# Side-chain swaps in a minibinder against a Csu type fimbrial protein

The target is a Csu type fimbrial protein from Burkholderiales.

Target sequence: MKNKINILCFALAVISSQAVAGTATATFQATATLSSSCVVSATNVNFGTITPEATGTTTATGTITATCSNNVPYNLAISAGSGTTASRTMLGAGSDNTDKLAYNLYTSSSLTTVWGETVGTDTVGLTGNGQAQSSTVYGSLSNNQYLKPDTYTDNLTVTLSY

Starting binder sequence: GRRGQYTLNARLNLDGDVAATLTATATYDDDDDDDVEARFLVEAEYADGRRQLTTGPPRRIRKAEVPRELEQFLQRARERARRRR

Folding the sequences together gives this model.
């Protein structure tokens, strides 16, 4: 038998073996705990000049601005000042002036619900959303109060409870 | 403008125990004027974990009177807290 020289073309199949580098991984956790937080501020309520012979009422507004953490419930109370929450009064500036100007503060423009200082009774409840939230204070007084001409004031505080 | 600040601390004691800690802060613009617009804040932290912030509208007062006026504001806030308990 004559040996036929078969030229075996070894087709080197270039298998592109991509070397897969071993990678080791580990995990860890970062944690933080946020406490609830609030801030509060308020504007004045200015009724301006009252003419006693005019009939009806004079109204004015103020703003309480609160920023509380998201989902934090809070309550806004307004103090009684010189009177009571049911019967607020302003005092005159004159040293001999004992007259008191009757007024009140309300939770809505309907002027029916007095804004008081007792949580669960006559305060305003809200829930924080992480943003500034504004609540309007509605002031009202009867014009027909024939008092000594003077500037009348009442010093009030806002208490935010959360 | 420059920010001025003044701080007072107090405690509310009931039946010999500390019922709350109070921090009063006055903040104002510390400009050249003798009068400032001041804001007063009282933060109360109660032993049961409740927190309260008490503030009033900005007040135009003499800069020199800020410490005394803040102390009076703090004492009124403490007295109201005592009566509610």

Every structure here, and every gain, loss or tie in binding, is computed rather than measured.

## 1. Pro57Leu + Pro58Asp

If the binder carried Pro57Leu + Pro58Asp, would its binding get stronger? No, predicted binding stays about the same. In this binder loop, Leu57 rests against target Ala42, Thr43 and Asn44, whereas proline only grazes Asn44 and Leu156. Binder position 58 stays marginal. The added contact brings no clear benefit, so the starting design remains the baseline, the design to beat.

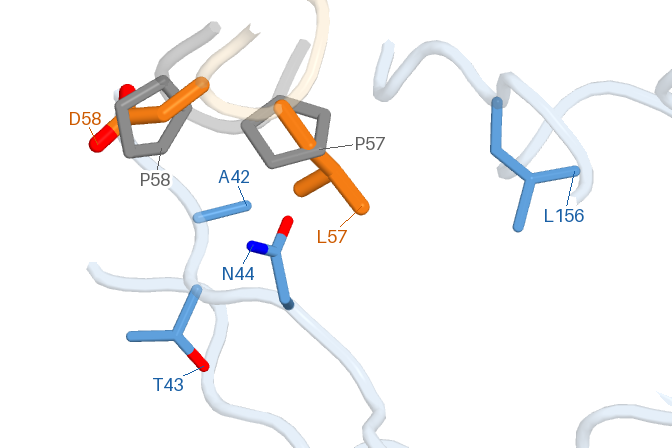
Pro57Leu + Pro58Asp near target Ala42, Thr43, Asn44 and Leu156, with old side chains gray, new ones orange and target residues blue. Dashes in these pictures mark polar contacts in a single prediction; the text follows the consensus of the predictions, so the two can differ.

## 2. Glu43Asp + Leu53Trp

Might the Glu43Asp + Leu53Trp variant bind more poorly? Yes, far poorer binding is expected. Leu53, in the binder's fourth strand, nestles against target Cys38, Val39, Val40 and Tyr162 and shares a backbone hydrogen bond with Leu160. Binder Glu43 hardly reaches the target. The variant cannot be placed reliably, perhaps because tryptophan is too bulky.

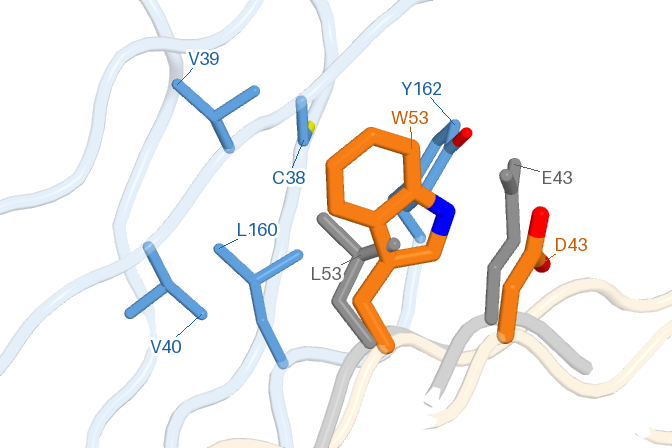
Leu53Trp + Glu43Asp with target Cys38, Val39, Val40, Leu160 and Tyr162.

## 3. Gly4Arg + Arg80Tyr

Does Gly4Arg + Arg80Tyr bind better or worse than the baseline? Better; predicted binding improves. On the binder's helix, Arg80 only brushes target Thr157, while Tyr80 lies against target Glu117 and Thr159 and hydrogen-bonds to the Glu117 backbone. Binder Arg83 also gains a salt bridge to that glutamate.

Binder position 4 makes no lasting contact either way, so tyrosine, which offers both a ring and a hydroxyl, is the likelier contributor. Both swaps enter the baseline.

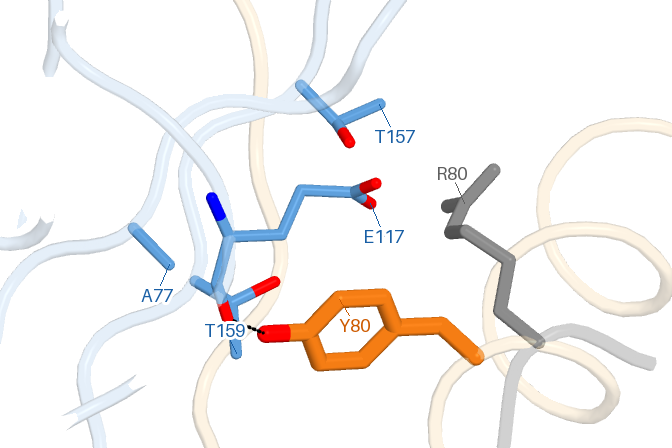
Arg80Tyr with target Ala77, Glu117, Thr157 and Thr159.

## 4. Leu53Gln + Arg59Lys

Would Leu53Gln + Arg59Lys strengthen binding? No, it is predicted to weaken sharply, and no dependable complex emerges. Binder Arg59 has no steady contact to lose, which points toward position 53: a polar amide probably suits the target's Cys38, Val39 and Val40 less well than hydrophobic leucine.

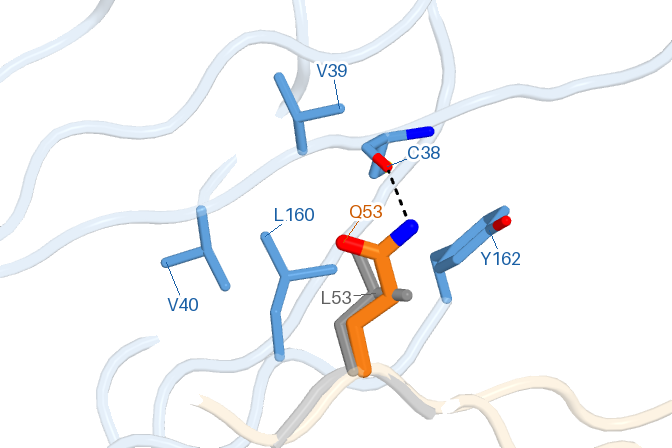
Leu53Gln with target Cys38, Val39, Val40, Leu160 and Tyr162.

## 5. Gln52Val + Pro58Ala

Should we expect poorer binding from Gln52Val + Pro58Ala? Yes, much poorer in the prediction. Binder Gln52 lies across target Thr159 and Ser161 and hydrogen-bonds to the serine. The shorter, nonpolar valine keeps only the Ser161 packing, and binder Ala58 loses proline's faint contacts. The hydrogen bond from binder Thr54 to target Thr159 and the binder's Arg83 salt bridge also disappear, suggesting a wider disturbance.

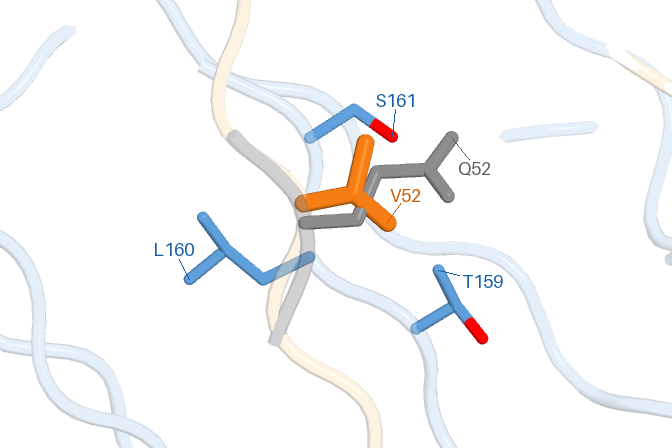
Gln52Val with target Thr159, Leu160 and Ser161.

## 6. Arg51Phe

Is Arg51Phe a better or worse binder than the baseline? Worse; computed binding drops steeply. Binder Arg51 leans on the target's last residue, Tyr162, and their backbones hydrogen-bond. With phenylalanine, the binder's placement becomes uncertain. Since either residue could supply that backbone bond, arginine's flexibility or polar tip probably matters.

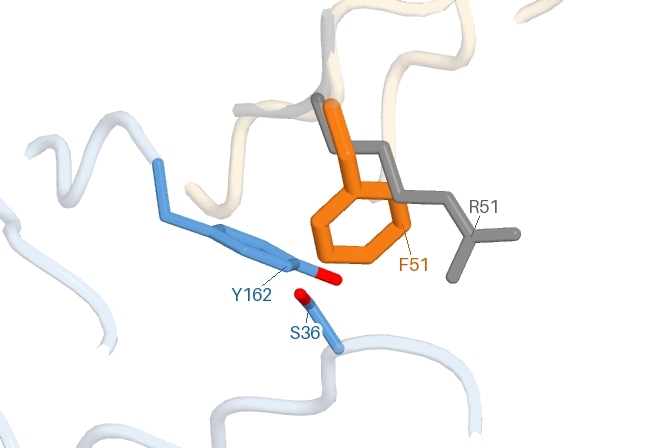
Arg51Phe, overlaid on the baseline pose, with target Ser36 and Tyr162.

## 7. Arg51Ile + Tyr80Asn

If the binder carried Arg51Ile + Tyr80Asn, would it hold more tightly? No, modelled binding is far weaker, with no trustworthy pose. The swaps replace the side chains that meet target Tyr162 and Glu117, and either loss could be responsible.

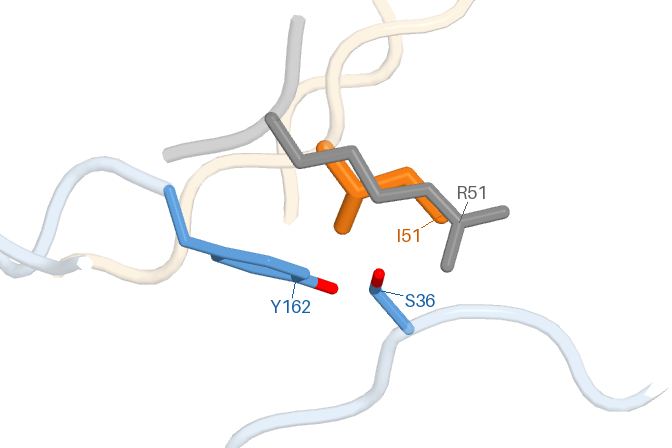
Arg51Ile, overlaid on the baseline pose, with target Ser36 and Tyr162.

## 8. Gln52Leu + Thr54Tyr

Might Gln52Leu + Thr54Tyr bind more poorly? Yes, a large loss is expected. In the baseline, binder Gln52 and Thr54 hydrogen-bond to target Ser161 and Thr159, respectively. Leucine's side chain cannot form such a bond, and tyrosine may be too long to stand in for threonine, though there is no reliable structure to check.

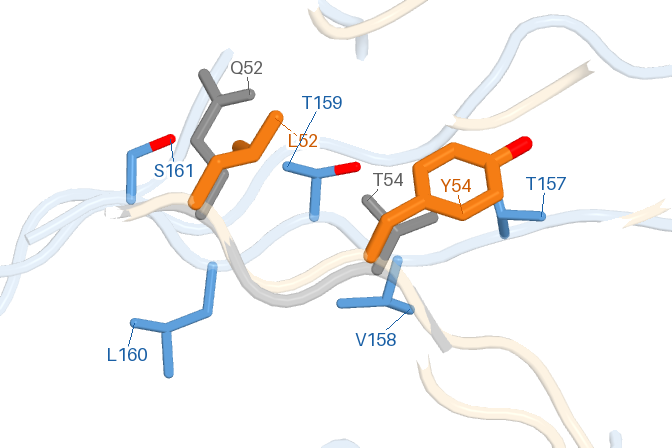
Gln52Leu + Thr54Tyr, overlaid on the baseline pose, with target Thr157 through Ser161.

## 9. Thr54Tyr + Arg84Glu

Does Thr54Tyr + Arg84Glu bind better or worse? Far worse by prediction, and its placement is unresolved. Binder Arg84 forms a salt bridge with target Glu117, which a glutamate could repel. However, binder Tyr54 also appears in the previous variant and might cause the drop alone.

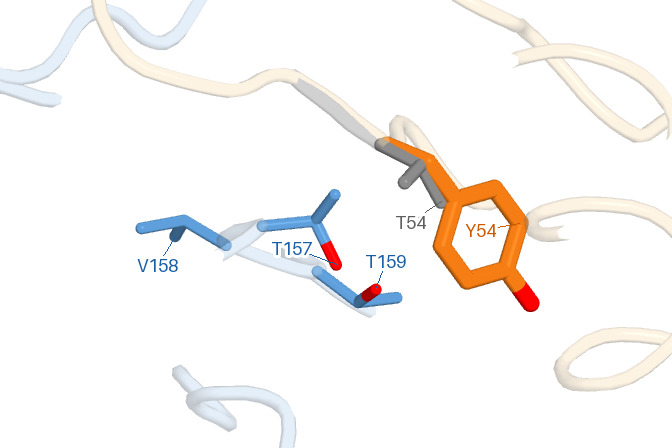
Thr54Tyr, overlaid on the baseline pose, with target Thr157, Val158 and Thr159.

## 10. Glu43Gln + Leu53Phe

Would binding get stronger with Glu43Gln + Leu53Phe? No, it is predicted to weaken greatly, leaving no convincing complex. Phenylalanine keeps binder position 53 hydrophobic, so the target patch around Val40 may need leucine's size and shape as well. A contribution from binder Gln43 cannot be excluded.

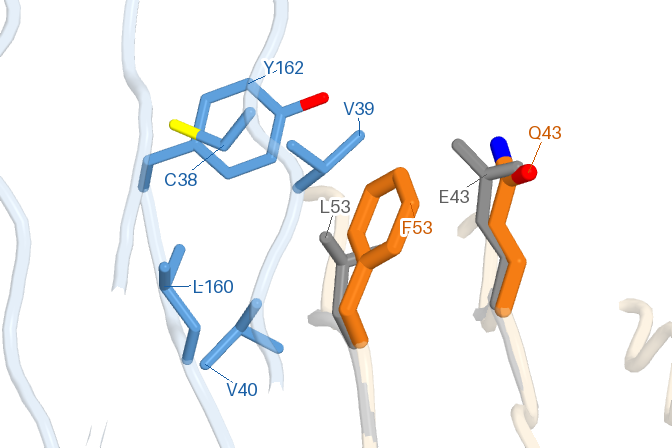
Leu53Phe + Glu43Gln with target Cys38, Val39, Val40, Leu160 and Tyr162.

## 11. Arg51Ile + Arg84Tyr

Is Arg51Ile + Arg84Tyr likely to bind more poorly? Yes, far poorer binding is expected, without a settled pose. The binder gives up arginines that meet target Tyr162 and Glu117. Because replacing Arg51 alone is costly in variant 6, this result says little about a ring at position 84.

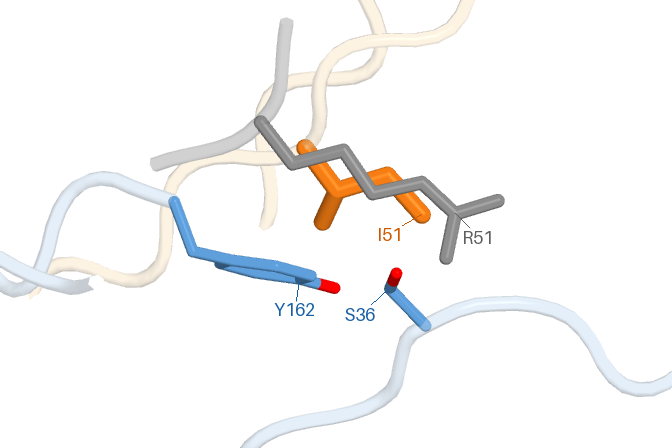
Arg51Ile, overlaid on the baseline pose, with target Ser36 and Tyr162.

## 12. Arg39Glu + Thr55Asp

Would Arg39Glu + Thr55Asp be a better or worse choice than the baseline? Much worse for predicted binding, with no secure placement. Binder Thr55 touches target Val40 and pairs its backbone with Val158, while binder Arg39 merely skims target Ser41. Aspartate's charge beside a hydrophobic valine is a plausible cause.

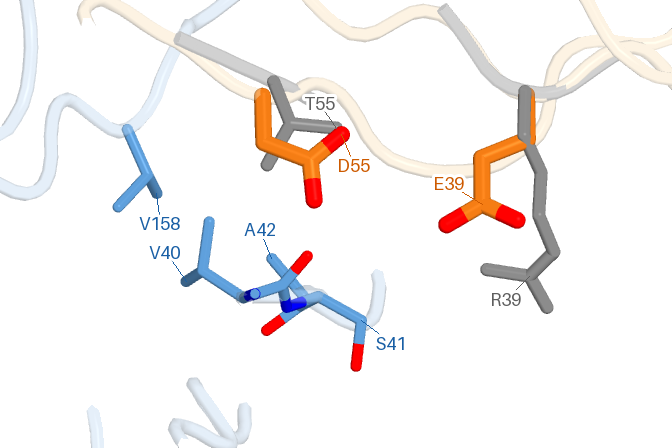
Thr55Asp + Arg39Glu, overlaid on the baseline pose, with target Val40, Ser41, Ala42 and Val158.

## 13. Leu53Arg + Tyr80Leu

If the binder carried Leu53Arg + Tyr80Leu, would binding strengthen? No, computed binding falls a long way, and the pose is uncertain. Arginine would bring charge to the target's hydrophobic patch at Val39 and Val40, while leucine lacks tyrosine's hydroxyl for bonding to target Glu117. Both may hurt.

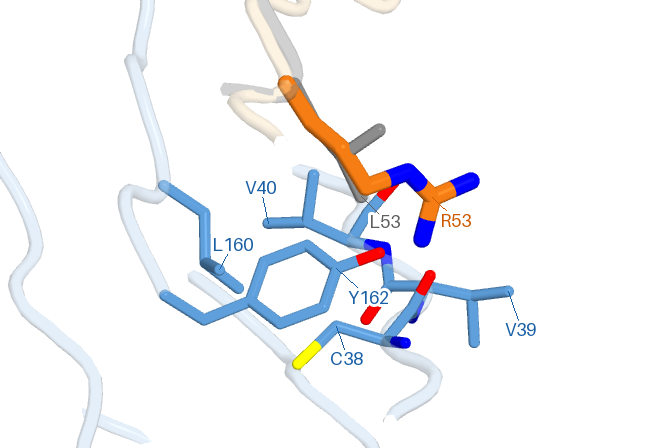
Leu53Arg, overlaid on the baseline pose, with target Cys38, Val39, Val40, Leu160 and Tyr162.

## 14. Gln52Tyr + Tyr80Asn

Might Gln52Tyr + Tyr80Asn weaken binding? Yes, a large drop is predicted. Binder Tyr52 still covers target Thr159 and Ser161 but lacks glutamine's hydrogen bond, and binder Asn80 makes no stable contact. Target Glu117 also loses its salt bridge to binder Arg83 and its backbone hydrogen bond to binder Arg84, so both regions appear to suffer.

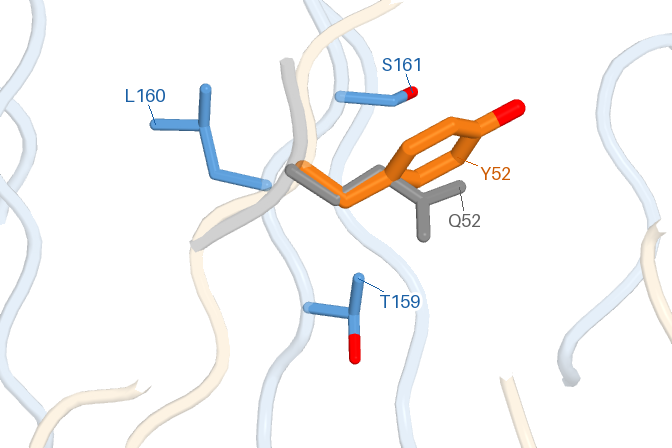
Gln52Tyr with target Thr159, Leu160 and Ser161.

## 15. Arg84Phe

Does Arg84Phe bind better or worse than the baseline? Better; predicted binding improves greatly. Near the binder's end, Phe84 gives up arginine's salt bridge and hydrogen bond to target Glu117 and lies against both Glu117 and Thr118. Binder Gln52 also loses its hydrogen bond to target Ser161.

A broad, rigid ring may be worth more here than a second salt bridge, since binder Arg83 already pairs with the glutamate. The swap joins the baseline.

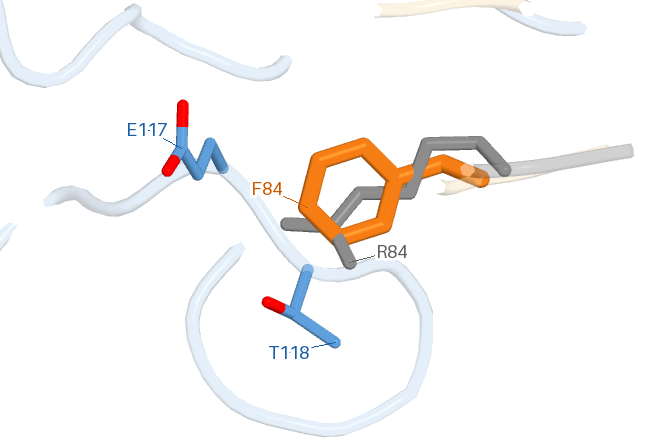
Arg84Phe with target Glu117 and Thr118.

## 16. Tyr80Ser

Would Tyr80Ser make binding stronger? No, it is predicted to weaken. Binder Tyr80 now spans target Ala77, Glu117 and Thr159, whereas serine holds no steady contact. Binder Gln52 regains its hydrogen bond, but Arg83 loses its salt bridge and Leu53 its contact with target Tyr162. A hydroxyl without the ring's reach seems insufficient, and tyrosine stays.

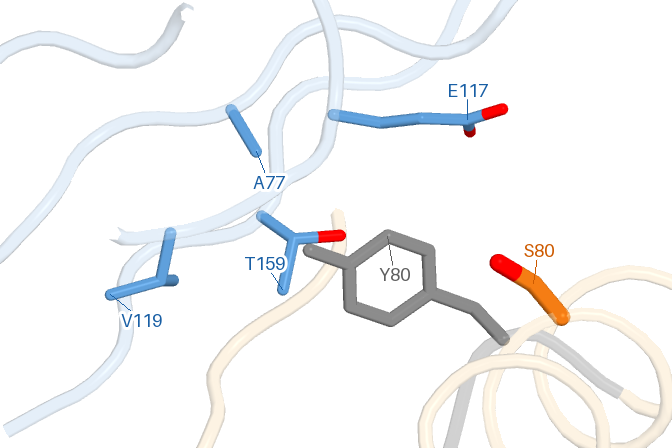
Tyr80Ser with target Ala77, Glu117, Val119 and Thr159.

## 17. Arg39Glu + Gly56Ala

Might Arg39Glu + Gly56Ala bind more poorly? No; it is expected to bind better. Binder position 39 grazes target Ser41 before and after, and binder Ala56 keeps only a faint touch on target Leu156, so the contacts do not explain the gain. Both swaps are kept. Tolerance of Glu39 here makes Asp55 the likelier problem in variant 12.

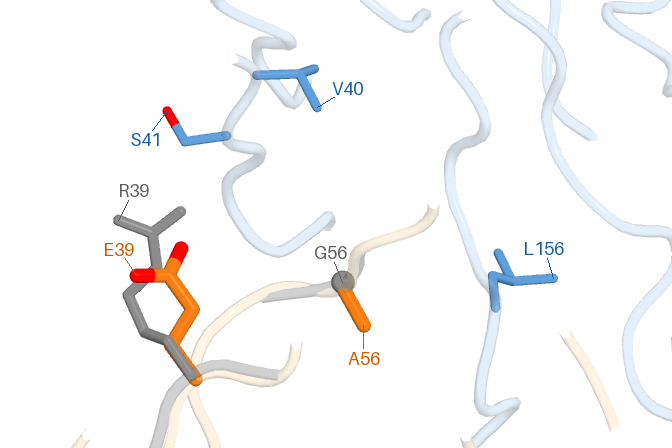
Gly56Ala + Arg39Glu with target Val40, Ser41 and Leu156.

## What this target wants from a binder

The best design is variant 17, carrying Gly4Arg + Arg39Glu + Gly56Ala + Arg80Tyr + Arg84Phe. It is predicted to bind far better than the start, with a confidently modelled interface.

Final sequence: GRRRQYTLNARLNLDGDVAATLTATATYDDDDDDDVEAEFLVEAEYADGRRQLTTAPPRRIRKAEVPRELEQFLQRAREYARRFR

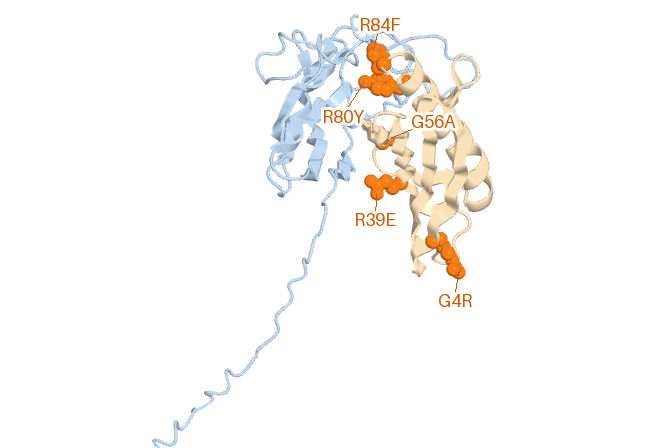
The final complex, with the target pale blue, the binder pale orange and side chains that differ from the start as orange spheres.

The predictions favor a binder strand whose positions 51, 53 and 55 pair through the backbone with target Tyr162, Leu160 and Val158. Along it, they favor Arg51, which in the final model also hydrogen-bonds to the backbone of target Ser36, and a medium-sized aliphatic Leu53. Binder Thr55 sits beside target Val40, while polar Gln52 and Thr54 face the target's serine and threonines.

Around target Glu117, they favor aromatic binder residues, Tyr80 and Phe84, with Arg83 supplying the salt bridge. They disfavor a small side chain at 80, hydrophobic replacements at 51 and 52, aromatic or polar ones at 53, tyrosine at 54 and aspartate at 55, although the evidence for positions 52 through 55 comes entirely from paired swaps.